The target is coactosin-like protein.

Target sequence: MVAVDRDGLFSAYEAVRDDKTEEEWALFGYDDSNTVVHLKSGSQYDDFLTELKDEERCYAYLRIQSGDELSKRAKFVFVAWIGENVSGMKKAKVGTDKSSVKAVLKNFAIEISTGEKHELELEEVRAAVRKAGGANYGTGQ

Starting nanobody (both chains are numbered sequentially): DVQLVESGGGLVQPGGSLRLSCAASESLFKGYNMAWYRQGPGEQRELVAVIYSNGLTKYADSVKGRFTISRDNAKNMVYLLMSNLRPEDTAVYYCNRYARGPWGQGTQVTVSS

Structure prediction before any mutation:
Amino acid sequence: MVAVDRDGLFSAYEAVRDDKTEEEWALFGYDDSNTVVHLKSGSQYDDFLTELKDEERCYAYLRIQSGDELSKRAKFVFVAWIGENVSGMKKAKVGTDKSSVKAVLKNFAIEISTGEKHELELEEVRAAVRKAGGANYGTGQ
Amino acid sequence: DVQLVESGGGLVQPGGSLRLSCAASESLFKGYNMAWYRQGPGEQRELVAVIYSNGLTKYADSVKGRFTISRDNAKNMVYLLMSNLRPEDTAVYYCNRYARGPWGQGTQVTVSS
């Protein structure tokens, strides 16, 4: 299993979930030792999108405002970003590593795995959250 | 146009102290975890200390109890207070975002009698 900086991940995750913080998203990635660590948090969605590089793999936890009649509260999204230029070995490793990341970032409505920024445009993510909104989700036990 | 500028290095005797500073543009600082790294002669760059955006800190075992990392979010500054310096601490010290590049020129710290 991949090494994970659990305290750093959990602290950032809690901040995104907390209605009282400004943090709307958190980005996580691999350090030099291949440990998954918290990289950055922010409040502006476009800033999150600028962090996604074709040469990198990373994970994100997003706070998304839902306009659904049944789910007018914030919804949370787990993202596995696999840049187009990432090696096949690193791409495959994301598939196994994300279970260790989701063990810390447990509560989310949907998961999006992509290397295409247009799939992560805010309106697309809101639509995906809305389509999933009839079911209760988490890390999916 | 985006910059990280390290300063405060110098020559110091064993047992002495130095305070390193890192000035960052807002685009490199806001929301990021920040770190100090060092690279000694003939060595690979190594992590020295991390300060998370929420103020949590982590240290390499080799510097625990001697070094203190801090940040000033209002000024976009990161600091490394180095105490009880040893010859083994001689290195070029770099500031950066944790787990991110690219790298600046660093600041030289030399610990010698």

All structures and binding outcomes here are computed, and none has been tested by experiment.

## Design 1: G31Y+Y52R

Compare G31Y+Y52R with the parent sequence, the best design so far: which is predicted to bind more tightly?

Prediction: The parent does.

These swaps add a ring to CDR1 and a positive charge to CDR2. Neither nanobody settles into a reliable pose, so contacts cannot explain the difference.

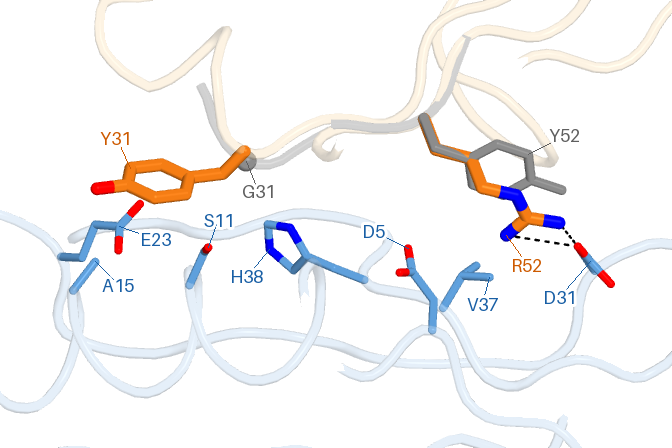
G31Y+Y52R near target Asp5, Glu23 and His38, with the old binder laid onto the new pose (old side chains gray, new orange, target blue). Dashes in these pictures mark polar contacts in a single prediction; a bond that most other predictions lack is treated as absent in the text.

## Design 2: G31S+Y52F+A99H

Is G31S+Y52F+A99H expected to hold the target more firmly than the parent?

Prediction: No, less firmly.

CDR1 gains a hydroxyl, CDR2 loses one, and CDR3 gains an imidazole ring. Placement remains uncertain, leaving no contacts to interpret.

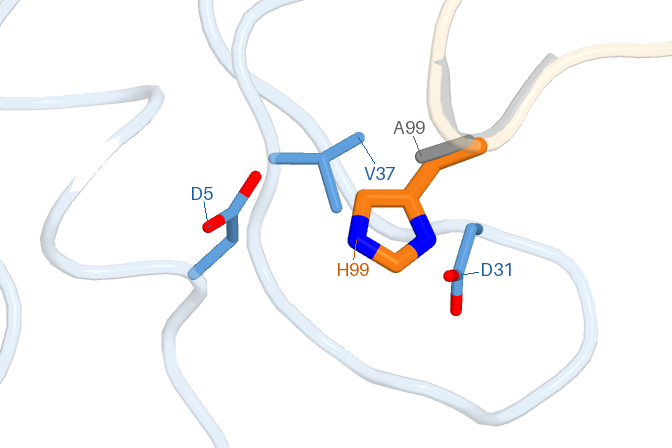
A99H near target Asp5, Asp31 and Val37, with the old binder laid onto the new pose.

## Design 3: N33T

Relative to the parent, is N33T modelled as a tighter or a looser binder?

Prediction: Much tighter.

A well-defined pose appears. In CDR1, Thr33 hydrogen-bonds to target His38 and pairs its backbone with target Leu39, both on a strand. A short hydroxyl side chain probably suits this close approach better than asparagine's longer amide. This design becomes the parent.

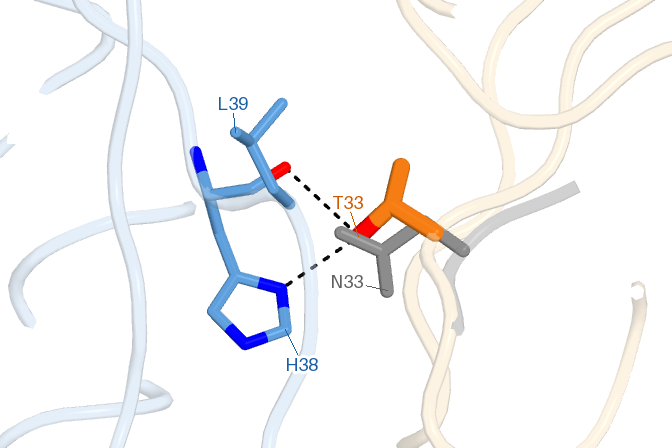
N33T beside target His38 and Leu39.

## Design 4: Y32V+Y52F+L56F

Does Y32V+Y52F+L56F make a weaker or stronger predicted partner?

Prediction: Weaker, it appears.

In CDR1, Val32 still rests against target Lys40 but lacks tyrosine's hydrogen bond to target Glu51. In CDR2, Phe52 gives up the bond to target Asp5, keeps touching target Gly8 and adds target His38. Phe56 lies more fully against target Ser11 than leucine does. The added packing may not repay the lost polar contacts.

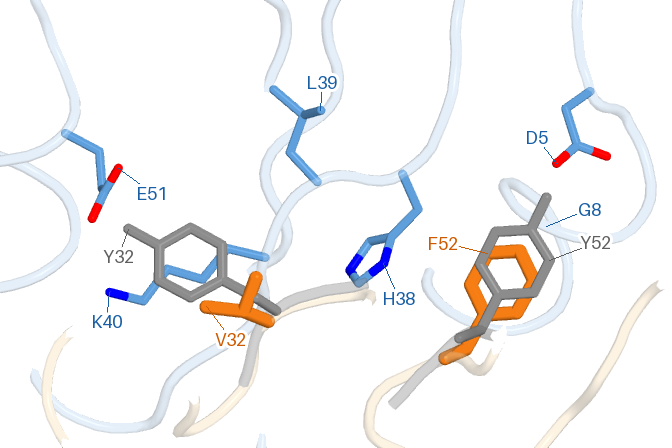
Y52F and Y32V among target Asp5, Gly8, His38, Lys40 and Glu51.

## Design 5: K30F+L56A+Y98G

Which is expected to bind more tightly, K30F+L56A+Y98G or the parent?

Prediction: The parent, by far.

The pose becomes unreliable. In the parent, binder Lys30 and Leu56 only graze target Lys40 and Ser11, respectively, while Tyr98 in CDR3 covers target Val37. Removing that hydrophobic cover is a plausible cause, though the swaps are not tested separately.

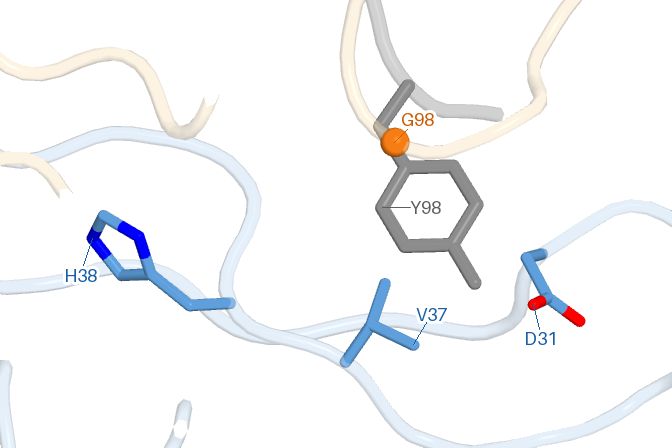
Y98G near target Asp31, Val37 and His38.

## Design 6: Y98F+A99S

Does Y98F+A99S give a firmer predicted grip than the parent?

Prediction: No, a less firm one.

These CDR3 swaps remove a hydroxyl at 98 and add one at 99. Phe98 still meets target Val37, and Ser99 sits against target Asp31 as alanine does. The unchanged contacts leave the decline unexplained.

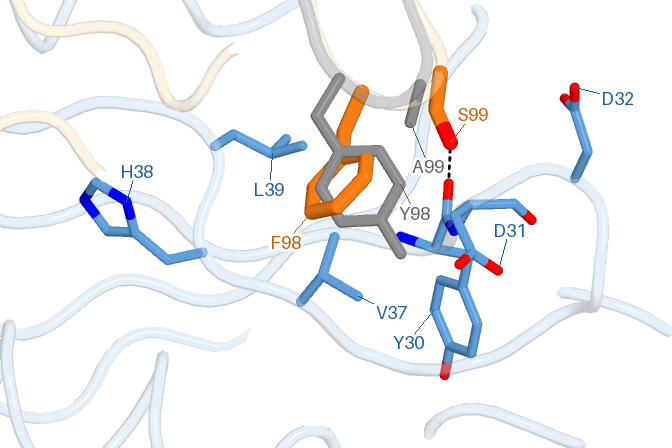
Y98F+A99S near target Asp31, Asp32 and Val37.

## Design 7: G31D+N54K

Is G31D+N54K predicted to be tighter or looser than the parent?

Prediction: Much looser.

In the parent, binder Gly31 pairs its backbone with target Ser41, and Asn54 in CDR2 hydrogen-bonds to Ser11 on a target helix. With charges at both positions, no dependable pose remains. Aspartate may disturb the backbone pairing, or lysine may be too long to replace asparagine.

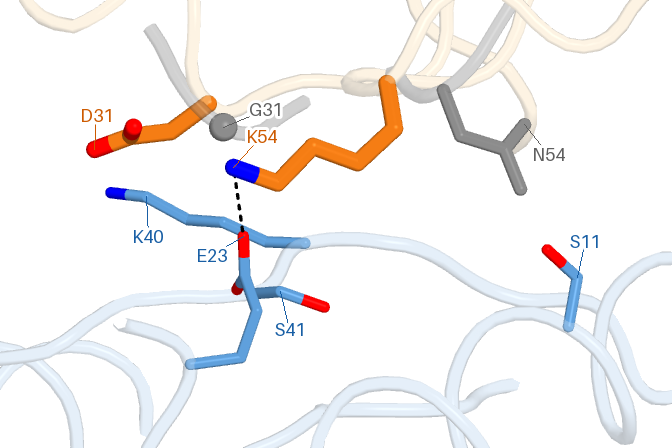
G31D+N54K near target Ser11, Glu23, Lys40 and Ser41.

## Design 8: K30Y

Is K30Y expected to be a weaker or stronger partner?

Prediction: Apparently neither.

Lysine and tyrosine alike just brush target Lys40. This CDR1 position seems too peripheral for the change from charge to ring to matter. The parent stays.

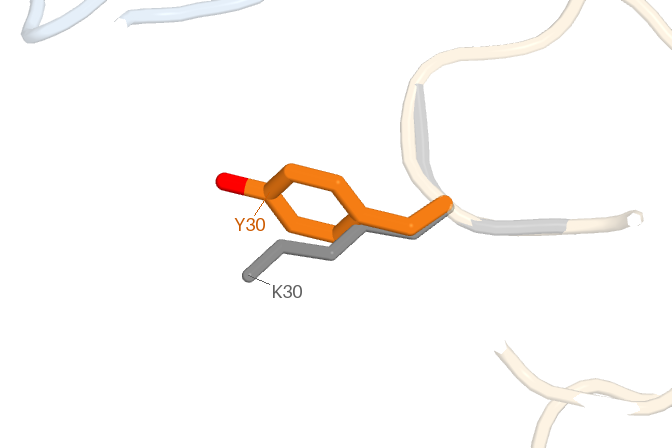
K30Y, with no target residue close enough to be drawn.

## Design 9: T33S+S53H

Compare T33S+S53H with the parent: which has the tighter predicted binding?

Prediction: The new design, by a wide margin.

Binder Ser33 preserves threonine's bonds to target His38 and Leu39. In CDR2, Ser53 hardly reaches target Glu23 and His38, whereas His53 packs against target Ala12, His38 and Ser41 and hydrogen-bonds to target Glu23 and Ser41. A polar ring can both fill space and make bonds, which may explain the gain, although neither swap is isolated. Both carry forward.

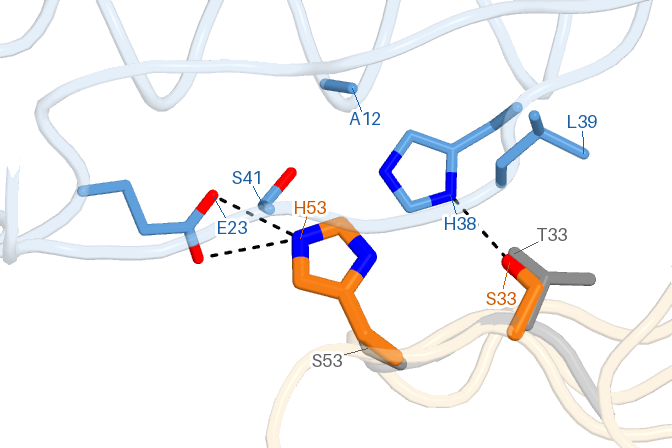
S53H and T33S among target Ala12, Glu23, His38, Leu39 and Ser41.

## Design 10: S33A

Is the target expected to be held more firmly with S33A?

Prediction: No, far less firmly.

Ala33 keeps the backbone pairing with target Leu39 but has no hydroxyl to bond with target His38. Binder His53 also loses its packing on target Ala12 and His38 and its bond to target Ser41, while binder Leu56 gains contact with target Asp7. The hydroxyl seems to help seat CDR2 as well as CDR1.

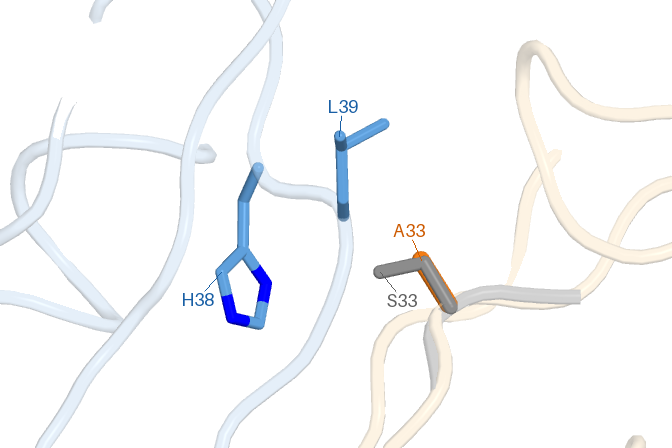
S33A beside target His38 and Leu39.

## Design 11: Y98L+A99N

Relative to the parent, is Y98L+A99N a tighter or looser binder in the model?

Prediction: Far looser.

Leu98 takes over tyrosine's contact with target Val37. Asn99 trades alanine's packing against target Asp31 for a hydrogen bond to the backbone of target Tyr30. The larger amide may fit awkwardly, but these contacts do not clearly account for so large a drop.

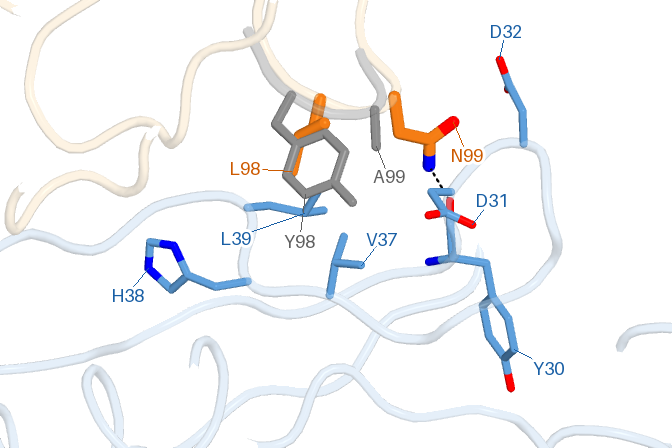
A99N and Y98L near target Tyr30, Asp31 and Val37.

## Design 12: S33T+K58L+Y98F

Does S33T+K58L+Y98F make a weaker or stronger predicted partner?

Prediction: Much weaker, it appears.

Thr33 and Phe98 retain their predecessors' contacts with the target strand. In CDR2, however, Lys58 forms a salt bridge with Asp5 in a target loop, and Leu58 finds no lasting partner. The lost charge pair is the most visible suspect, though the other swaps may contribute.

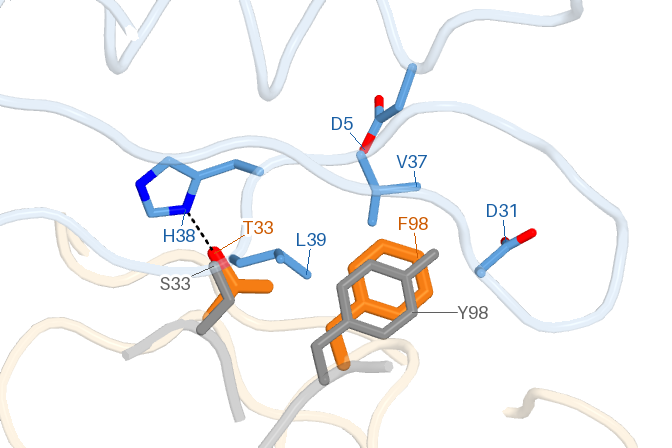
Y98F and S33T near target Asp5, Val37, His38 and Leu39.

## Design 13: G31W+Y32K+R100H

Which is modelled as binding more tightly, G31W+Y32K+R100H or the parent?

Prediction: The parent, by a long way.

The design has no trustworthy pose. Tryptophan adds bulk where binder Gly31 pairs with target Ser41, and lysine replaces the ring spanning target Lys40 and Glu51. In CDR3, Arg100 lies against target Leu39 and forms salt bridges with target Glu51 and Glu56, a role that short, mostly neutral histidine is unlikely to fill. Any of these changes could be responsible.

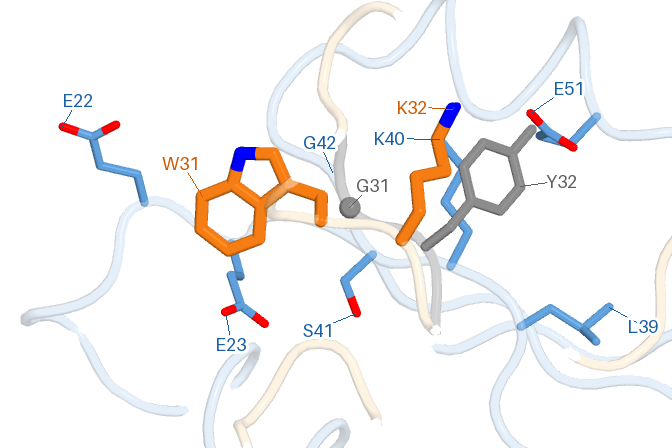
G31W and Y32K laid onto the parent's pose, near target Lys40, Ser41 and Glu51.

## Design 14: Y32P+H53F+N54I

Is Y32P+H53F+N54I expected to bind more firmly than the parent?

Prediction: No, much less firmly.

Again the binder cannot be placed reliably. The swaps remove side chains that hydrogen-bond to the target: Tyr32 to Glu51, His53 to Glu23 and Ser41, and Asn54 to Ser11. Nonpolar replacements cannot make those bonds, and proline may also distort CDR1.

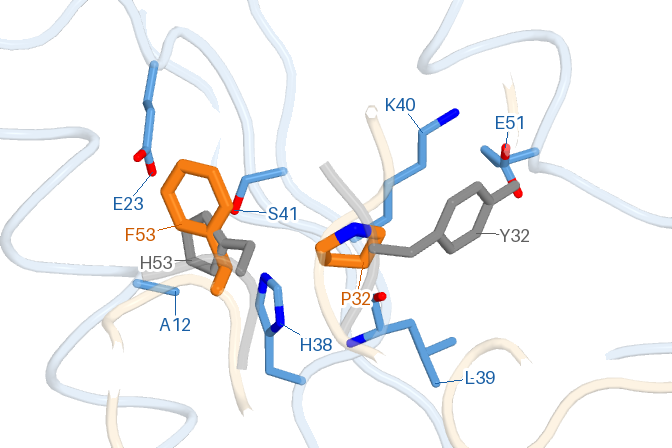
H53F and Y32P laid onto the parent's pose, near target Glu23, His38, Ser41 and Glu51.

## Design 15: G31S+L56F+Y98R

Is G31S+L56F+Y98R computed to be tighter or looser than the parent?

Prediction: Much looser.

Ser31 keeps the pairing with target Ser41, adds a bond to that residue's backbone and touches target Lys40. Phe56, like leucine, only skims target Ser11. Arg98 stays on target Val37 and gains a salt bridge to target Asp5.

Elsewhere, binder Tyr32 bonds to target Lys40 and binder Ala99 meets target Asp32, while binder Arg100 loses its bridge to target Glu51. The contacts, mostly gains, do not explain the decline.

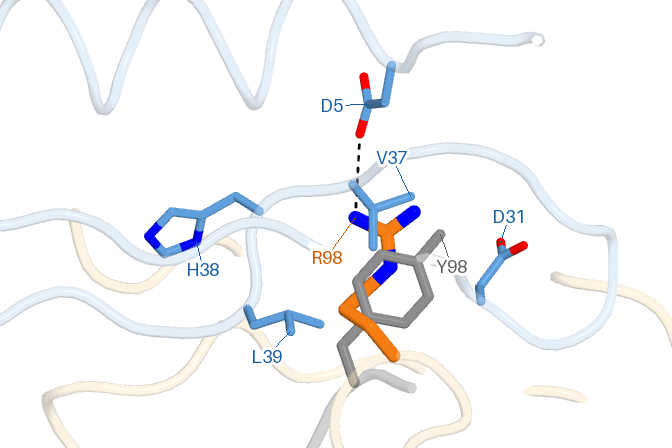
Y98R near target Asp5, Asp31 and Val37.

## Design 16: L56R

Is L56R expected to be a weaker or stronger partner?

Prediction: Weaker, it appears.

This CDR2 position exchanges a glancing contact with target Ser11 for one with target Asp7. Despite the nearby acid, arginine forms no salt bridge, so it may add flexibility and charge without a return.

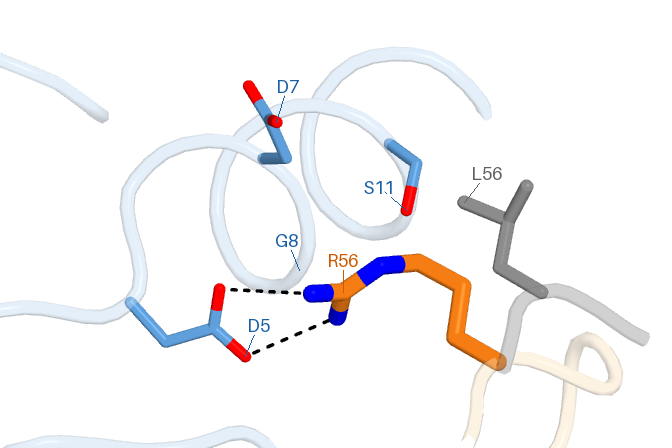
L56R near target Asp5, Asp7, Gly8 and Ser11.

## Design 17: R100K

Compare R100K with the parent: which is predicted to bind more tightly?

Prediction: Neither; they look equivalent.

Lys100 keeps the salt bridge to target Glu56 but loses arginine's contacts with target Leu39 and Glu51. A positive charge reaching Glu56 may therefore be what matters here. The parent keeps arginine.

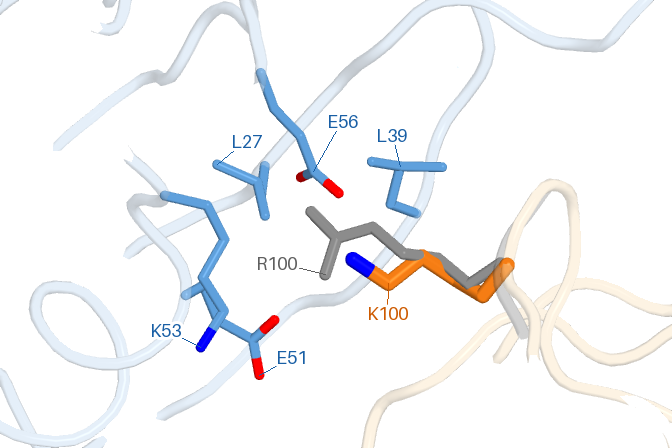
R100K near target Leu39, Glu51 and Glu56.

## Design 18: Y52Q+K58R+Y98L

Is Y52Q+K58R+Y98L expected to hold the target more firmly than the parent?

Prediction: Yes, more firmly.

Gln52 replaces tyrosine's bond to target Asp5 with one to the backbone of target Gly8, still packing there and now against target His38 too. Arg58 keeps the salt bridge to target Asp5 and adds packing, while Leu98 still covers target Val37.

Binder Ser33 gains a bond to the backbone of target His38, and binder Leu56 meets target Asp7. Binder His53 and Ala99 lose touch with target Ala12 and Asp31, respectively. A flexible amide and a broader charged group may fit this region better, but no swap can be credited alone. All three are kept.

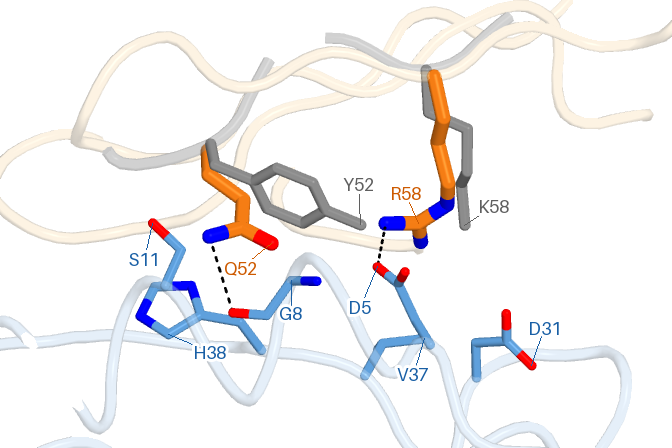
Y52Q and K58R near target Asp5, Gly8 and His38.

## What the target wants

Design 18 is the best overall, with a confidently modelled interface and far better predicted binding than the start. It carries N33S+Y52Q+S53H+K58R+Y98L.

Final sequence: DVQLVESGGGLVQPGGSLRLSCAASESLFKGYSMAWYRQGPGEQRELVAVIQHNGLTRYADSVKGRFTISRDNAKNMVYLLMSNLRPEDTAVYYCNRLARGPWGQGTQVTVSS

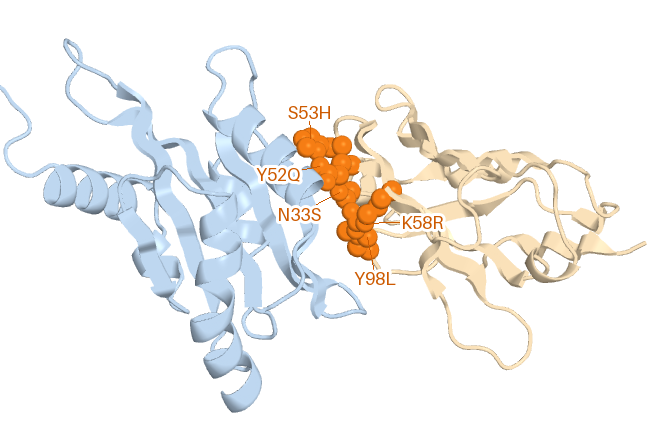
The final complex, with the target pale blue, the binder pale orange and side chains that differ from the start as orange spheres.

The predictions favor a binder that lies along the target strand from Val37 to Ser41, pairing backbones through binder positions 31 and 33. The clearest preference, supported by single swaps, is a small hydroxyl side chain at 33 for target His38.

Other preferences rest mostly on combined swaps. In CDR1, they are glycine at 31 and tyrosine at 32 for target Lys40 and Glu51. In CDR2, they are hydrogen-bonding side chains: glutamine at 52 for target Gly8, histidine at 53 for target Glu23 and Ser41, and asparagine at 54 for target Ser11. Positive charges at binder 58 and 100 meet target Asp5 and Glu56. Target Val37 takes a hydrophobic partner at 98, with a small alanine beside it at 99.

The predictions argue against asparagine or alanine at binder 33 and arginine at 56. Less directly, they discourage bulk or charge at 31, glycine or arginine at 98, and nonpolar replacements for the polar contacts. Extra contacts alone do not ensure better predicted binding.